# Side-chain changes at the interface of a minibinder and a NIPSNAP domain

## The starting design

The starting design is an 86-residue minibinder that is modelled lying along one strand of a NIPSNAP domain-containing protein from unclassified Chloroflexota. All structures and outcomes described here come from computation, and none from an assay.

Target sequence: MAVYVLRTWKAKPGTWREFQELSHQDIWPAMEAAGARIIGLWTTIIGEGNEVVLLTRYDDLAHWERTRTWGEQPPEGVEPELWRRAAEAVRKRQALTESTHARVLMPSEYRTP

Starting binder sequence: DDEIDKEIEKAVFKDAESIDLYLSKDGTLTITTKDKDGNTNKFTLTKNSVSSTQKDSSGKEIKKKVKASKKTKKKLYKRYKRLILF

Predicted complex (target, then binder):
Amino acid sequence: MAVYVLRTWKAKPGTWREFQELSHQDIWPAMEAAGARIIGLWTTIIGEGNEVVLLTRYDDLAHWERTRTWGEQPPEGVEPELWRRAAEAVRKRQALTESTHARVLMPSEYRTP
Amino acid sequence: DDEIDKEIEKAVFKDAESIDLYLSKDGTLTITTKDKDGNTNKFTLTKNSVSSTQKDSSGKEIKKKVKASKKTKKKLYKRYKRLILF
Repeated sequence: MAVYVLRTWKAKPGTWREFQELSHQDIWPAMEAAGARIIGLWTTIIGEGNEVVLLTRYDDLAHWERTRTWGEQPPEGVEPELWRRAAEAVRKRQALTESTHARVLMPSEYRTP
Repeated sequence: DDEIDKEIEKAVFKDAESIDLYLSKDGTLTITTKDKDGNTNKFTLTKNSVSSTQKDSSGKEIKKKVKASKKTKKKLYKRYKRLILF
């Protein structure tokens, strides 16, 4: 059953550009190679400053768990060097992150009346 | 194996219908789960500590006694922090 993960990051003051660069160039492409699908990506304009919001779909909870490895063991079918760069970028991005949140969501049906 | 390791694993990967992970500014990781019966678990992890609180569907809260070695606390923190780093 598909799961959706809603992520928010608040970047430390003065780190916005590097934070975004690590995410866009190294981290999120590796997540896509691991089978995650970006549903939406937003920057908060009213509310918390320096905040990025990401919604990503995984095939199931086990799939999500498999993409949480620490760089030394890429998910099946993922280029080792791509994963290594992502893991390094994650370490750098963590140092730039003030706080982060993840909510794992399951689909709910909405029907028009 | 420490009891808390098995407790968190079960709460997150076996029983949860909702999972919330929060890594705060000071490095504290909070894991909140709710099962199909409305029971919630809240685990608070740092490099040096782990705590566990349960709340049943009626809102009754129980802070559980946690026995974990220093090594196990570090292992748990590293493992569960990985869930939210990527």

The binder's first strand and the loop after it pair with the target, with Ile19, Leu21, Leu23 and Lys25 making backbone hydrogen bonds to the target's Val104, Ala102, Thr100 and Glu98, respectively. On the binder's first helix, Phe13 rests against the target's Glu65. The end of its second helix lies by the target loop bearing Arg68 and Trp70, and its terminal Phe86 settles among the target's Met31, Trp83, Ala86, Ala87 and Val90.

Each candidate changes one or two binder residues and is compared with its parent, the best design up to that point.

## The paired strand and its surroundings

The first candidate changes leucine 21 to isoleucine in the first strand, and its predicted affinity is similar to the parent's. Isoleucine keeps the packing on the target's Trp64 and the backbone bond to Ala102, though it no longer packs on that alanine. The site appears to accept either aliphatic shape, and the parent stands.

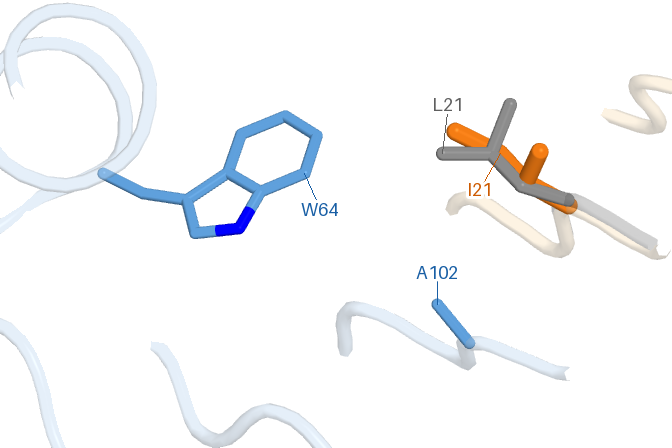
Leucine 21 to isoleucine beside the target's Trp64 and Ala102, with the old side chain gray, the new one orange and target residues blue. Throughout, dashed lines are the polar contacts of just the one model drawn; only those that persist from model to model count as bonds in the text.

For phenylalanine 13 to arginine in the first helix, together with leucine 83 to glutamine in the second, the result is poorer predicted binding. In the parent, Phe13 lies on the target's Glu65, and Leu83 on its Trp64 and Arg68. The candidate cannot be placed reliably. Losing hydrophobic surface is a plausible cause, but either change could be responsible.

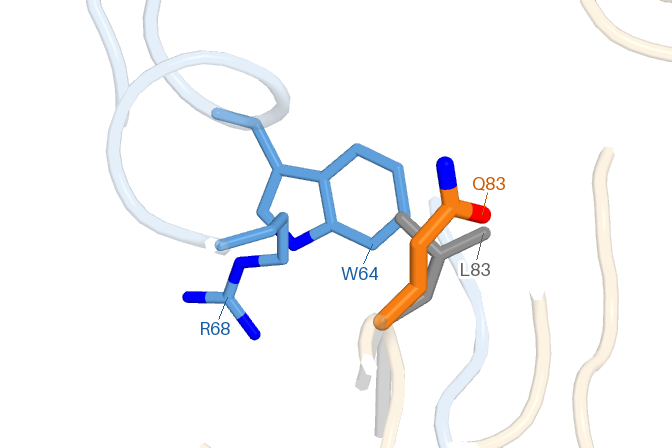
Leucine 83 to glutamine, with the target's Trp64 and Arg68.

Relative to the parent, changing isoleucine 8 to leucine in the first helix does not appreciably alter the predicted association. Neither side chain touches the target consistently, so there is probably little to gain or lose. The change is not kept.

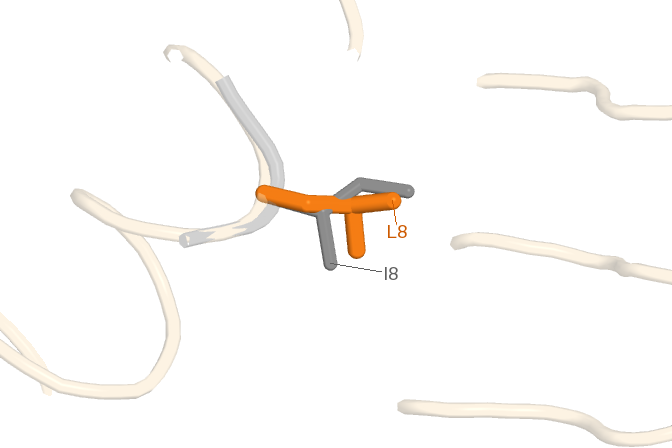
Isoleucine 8 to leucine, with no target residue near enough to draw.

Leucine 21 to glutamate in the first strand, combined with leucine 85 to lysine in the second helix, is expected to leave the binder far less able to bind. The parent's Leu21 packs on the target's Trp64 and Ala102, and its Leu85 on Trp70 and Gln94. No dependable arrangement emerges for the candidate. Burying a charge means stripping away its water, a cost that could apply at either site.

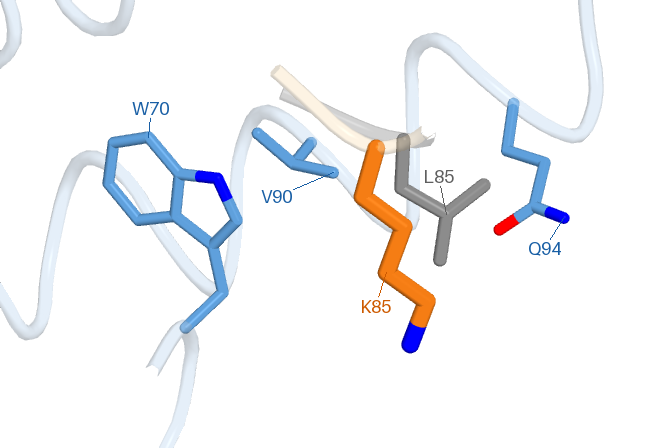
Leucine 85 to lysine, with the target's Trp70, Val90 and Gln94.

After aspartate 20 to isoleucine in the first strand and lysine 25 to glutamate in the following loop, predicted binding deteriorates. Isoleucine packs on the target's His101 and Arg103 but cannot reproduce the aspartate's hydrogen bond to the former or salt bridge to the latter. Glu25 keeps the backbone bond to the target's Glu98 while bringing two negative charges together. Both changes look electrostatically unfavorable, although their shares are unknown.

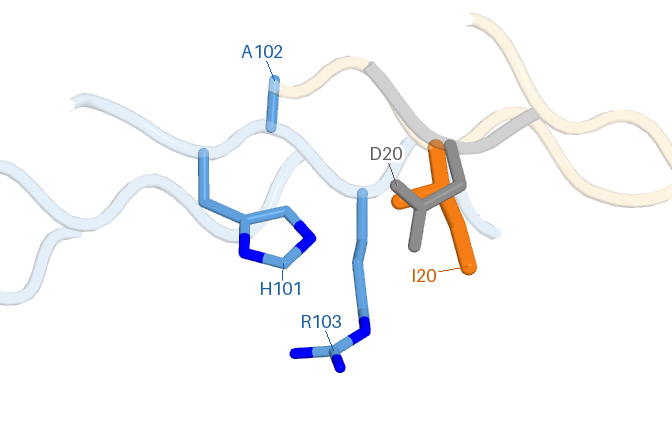
Aspartate 20 to isoleucine, with the target's His101, Ala102 and Arg103.

The candidate changing leucine 21 to tyrosine has a lower predicted affinity than the parent. Its position on the target is uncertain, so new contacts cannot be described. Since isoleucine is tolerated here, the space beside the target's Trp64 and Ala102 may suit a medium aliphatic side chain better than a large ring with a polar tip.

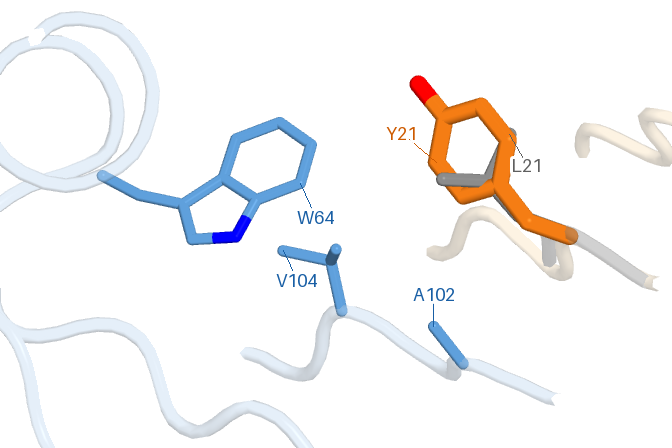
Leucine 21 to tyrosine, with the target's Trp64, Ala102 and Val104.

## The helices and the start of the strand

Valine 12 to alanine in the first helix, with isoleucine 84 to threonine in the second, gives poorer predicted binding. Val12 only grazes the target's Leu61, whereas Ile84 packs along its Thr100, His101 and Ala102. The candidate has no well-defined placement. A smaller, more polar residue at 84 is the more obvious suspect, but this pair does not isolate it.

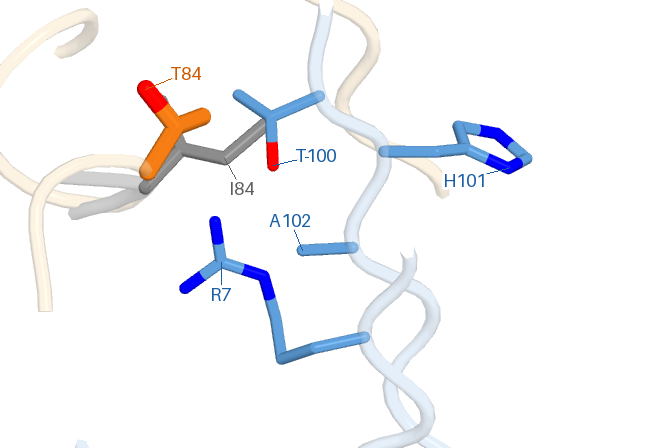
Isoleucine 84 to threonine, with the target's Arg7, Thr100, His101 and Ala102.

Changing arginine 79 to lysine and arginine 82 to leucine, both in the second helix, greatly strengthens the predicted association. Lys79 gives up a marginal contact with the target's Glu65. Where Arg82 packed only on the target's Trp70, Leu82 also reaches Arg68 and Thr69, and the binder's Phe13 gains contact with the target's Trp64. Leucine may fit this loop better while removing a positive charge near Arg68, though the gain belongs to the pair. Both changes pass into the new parent.

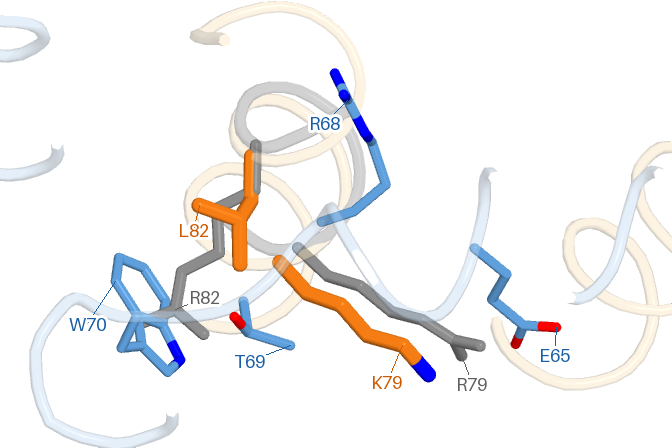
Arginine 82 to leucine and arginine 79 to lysine, with the target's Glu65, Arg68, Thr69 and Trp70.

Glutamate 17 to valine, early in the first strand, is expected to leave the binder about as able to bind as before. Glutamate merely brushes the target's Met106 and valine finds no consistent partner, which suggests a peripheral position. The parent is retained.

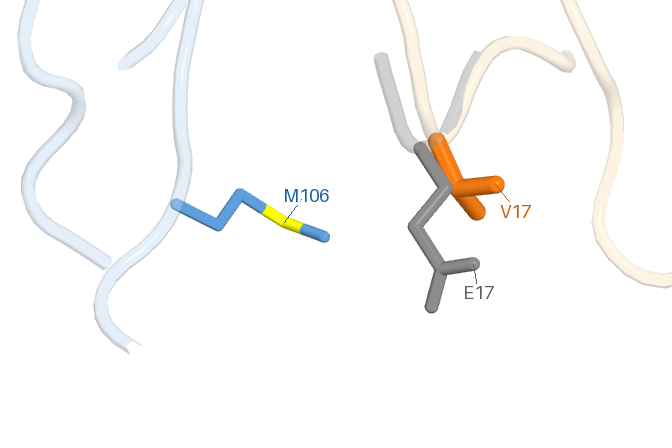
Glutamate 17 to valine, with the target's Met106.

## Along the first strand

Following serine 24 to asparagine, at the far end of the strand, predicted binding deteriorates. Both residues make only glancing contact with the target's Glu98 and Ser99, so the local contacts do not explain the result. Elsewhere, the binder's Leu82 loses its packing on the target's Arg68 and Thr69, perhaps through a small shift in seating.

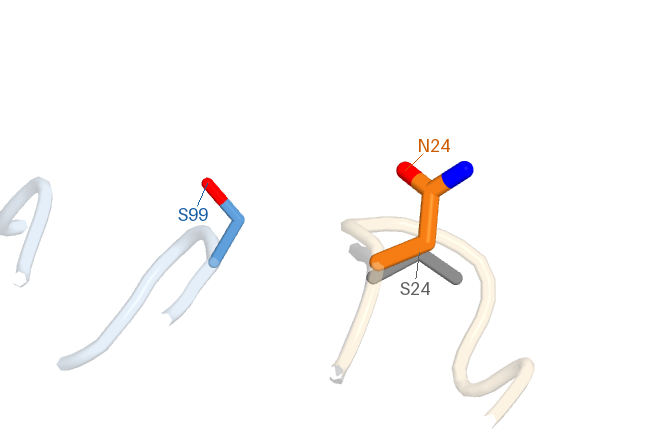
Serine 24 to asparagine, with the target's Ser99.

With tyrosine 22 to histidine, in the middle of the strand, predicted affinity is lower. Tyrosine spans the target's Ser99, Thr100 and His101, but histidine reaches only His101. The smaller ring probably covers too little of the strand, and a contact gained between the binder's Leu85 and the target's Trp70 does not compensate.

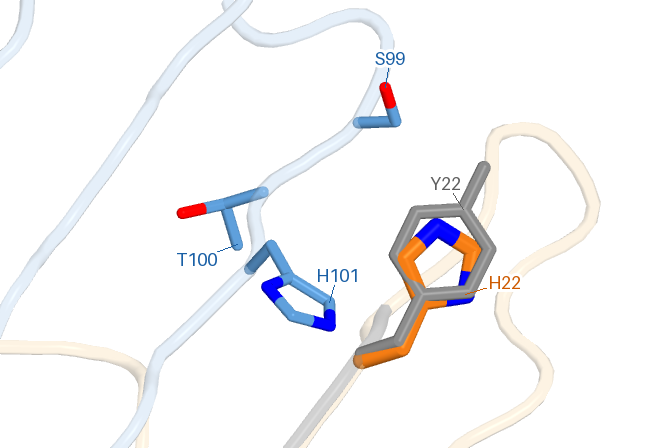
Tyrosine 22 to histidine, with the target's Ser99, Thr100 and His101.

For serine 18 to lysine with leucine 21 to aspartate, both in the strand, the outcome is much poorer predicted binding. The parent's Ser18 hardly meets the target's Val104, while its Leu21 packs on Trp64 and Ala102. No reliable complex is obtained. A short, charged side chain seems ill suited to the nonpolar site at 21, but the lysine may also contribute.

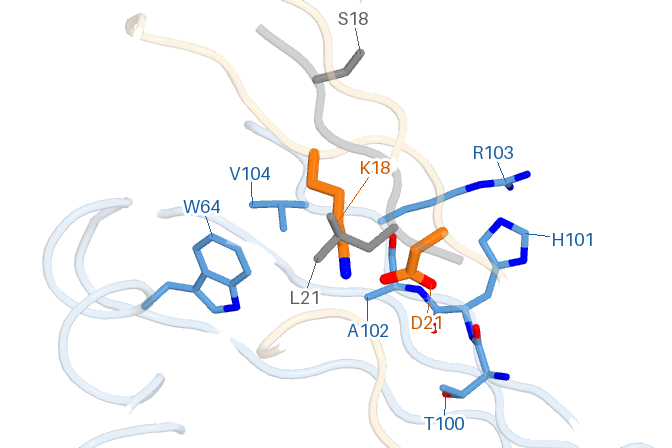
Leucine 21 to aspartate and serine 18 to lysine, laid onto the parent's pose, with the target's Trp64 and Thr100 through Val104.

On its own, serine 18 to valine greatly weakens the predicted association, and this candidate also lacks a trustworthy placement. Serine's faint contact with the target's Val104 does not account for so large an effect. Position 18 may need a small side chain, so the preceding result cannot be assigned to the aspartate alone.

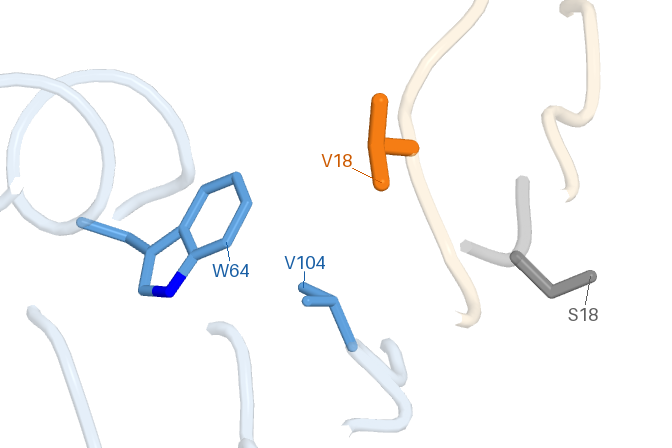
Serine 18 to valine, laid onto the parent's pose, with the target's Trp64 and Val104.

Tyrosine 22 to lysine in the strand, with lysine 81 to isoleucine in the second helix, is expected to leave the binder less able to bind. Like histidine, Lys22 packs only on the target's His101, while Ile81 loses a slight contact with its Gln94. The binder's Phe13 and Ile19 also come away from the target's Leu61. Reduced coverage at 22 fits the histidine result, although the second change may play a part.

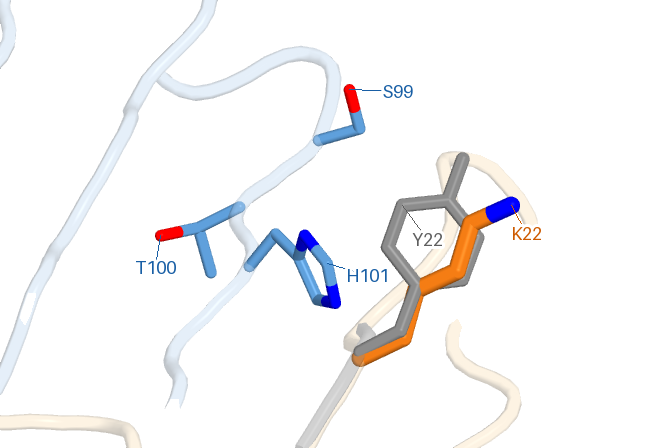
Tyrosine 22 to lysine, with the target's Ser99, Thr100 and His101.

After leucine 23 to phenylalanine in the strand, predicted binding deteriorates sharply. Phenylalanine preserves both the backbone bond and the packing with the target's Thr100. The losses lie elsewhere, as the binder's Phe13 leaves the target's Leu61 and its Leu82 leaves Arg68 and Thr69. The bulkier ring may disturb how both helices sit.

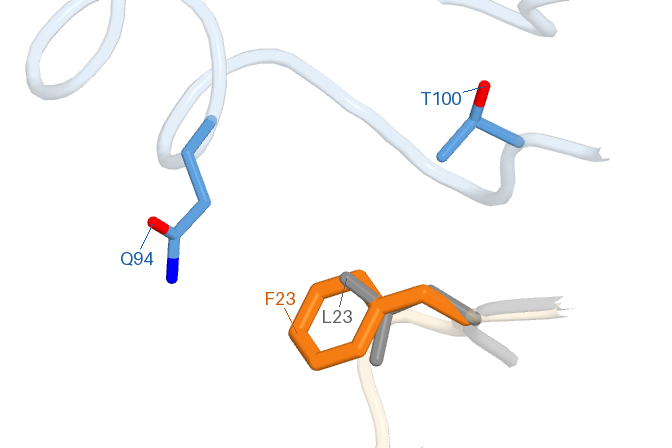
Leucine 23 to phenylalanine, with the target's Gln94 and Thr100.

## The helical flanks

The candidate changing isoleucine 84 to alanine, in the second helix, has a far lower predicted affinity and no convincing position on the target. Alanine could in principle keep the backbone bond to the target's Arg7, but its methyl group is unlikely to replace isoleucine's packing on Thr100, His101 and Ala102. Together with the threonine candidate, this suggests a need for hydrophobic bulk.

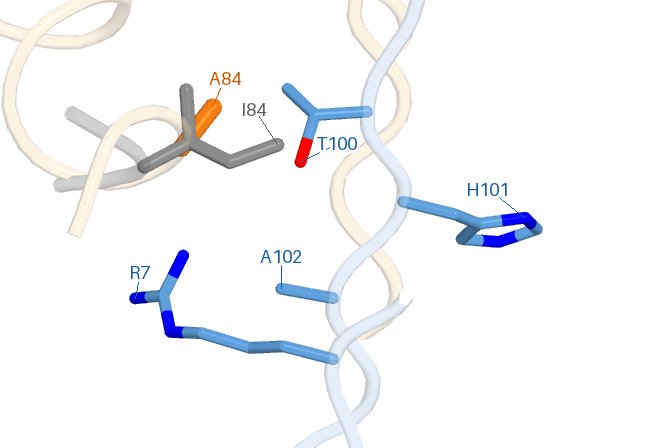
Isoleucine 84 to alanine, with the target's Arg7, Thr100, His101 and Ala102.

For glutamate 9 to tyrosine, in the first helix, the result is improved predicted binding. Glutamate has no consistent contact, whereas tyrosine both packs on the target's Glu65 and hydrogen-bonds to it. A neutral hydrogen-bond donor plausibly suits that acidic residue better than another carboxylate does. Although the binder's Asp20 loses packing on the target's Arg103, their salt bridge remains, and this candidate becomes the parent.

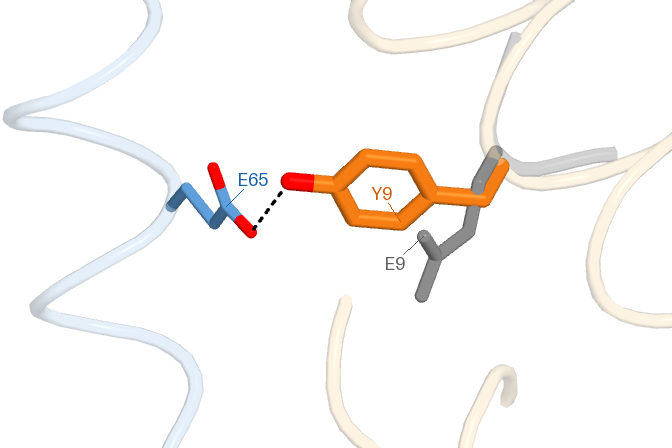
Glutamate 9 to tyrosine, with the target's Glu65.

Changing leucine 83 to glutamine and leucine 85 to glutamate, both in the second helix, greatly weakens the predicted association. Their backbone bonds to the target's Arg68 and Arg93 survive, but Gln83 no longer packs on the target's Trp64, nor Glu85 on its Val90. The binder's Leu82 also loses contact with the target's Arg68. Backbone bonds seem unable to make up for lost nonpolar packing, though the two changes cannot be weighed separately.

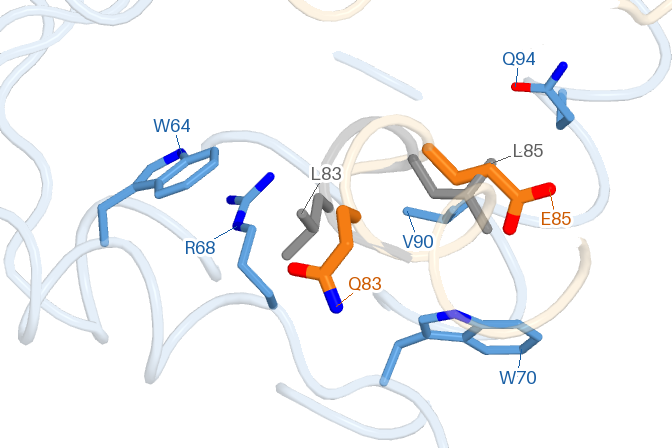
Leucine 85 to glutamate and leucine 83 to glutamine, with the target's Trp64, Arg68, Trp70, Val90 and Gln94.

## The resulting complex

The best design carries glutamate 9 to tyrosine, arginine 79 to lysine and arginine 82 to leucine. Its interface is confidently modelled, and it is predicted to bind far better than the starting design.

Final binder sequence: DDEIDKEIYKAVFKDAESIDLYLSKDGTLTITTKDKDGNTNKFTLTKNSVSSTQKDSSGKEIKKKVKASKKTKKKLYKKYKLLILF

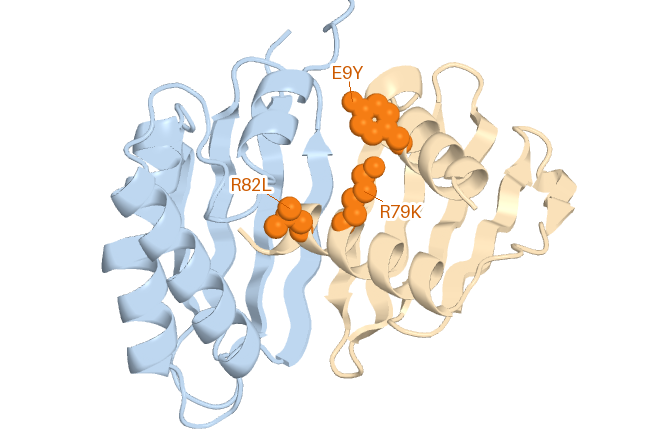
The whole final complex, with the target pale blue, the binder pale orange and side chains that differ from the start as orange spheres.

## What the target asks of a binder

The predictions favor a binder strand paired with the target from Glu98 to Val104. Along it they prefer leucine or isoleucine at binder position 21, a broad tyrosine ring at 22, leucine over phenylalanine at 23, and serine at 18 and 24. Asp20 and Lys25, tested only together, complement the charges of the target's Arg103 and Glu98.

On one flank, the predictions favor hydrophobic side chains at binder positions 82 to 85, with the clearest evidence for Ile84 and with Leu82 supported only alongside Lys79. The binder's Phe86 occupies a nonpolar pocket but is never varied. On the other flank, the binder's Tyr9 offers the target's Glu65 a ring and a hydrogen bond, while its Phe13 covers the target's Leu61, Trp64 and Glu65.

The predictions argue against charged or polar replacements for the packing leucines, large rings at 21 or 23, a smaller residue at 84, and an acidic side chain beside the target's Glu98. They also caution against treating a lightly contacting residue as free to change, since binder positions 8 and 17 tolerate the substitutions tried but 18 and 24 do not.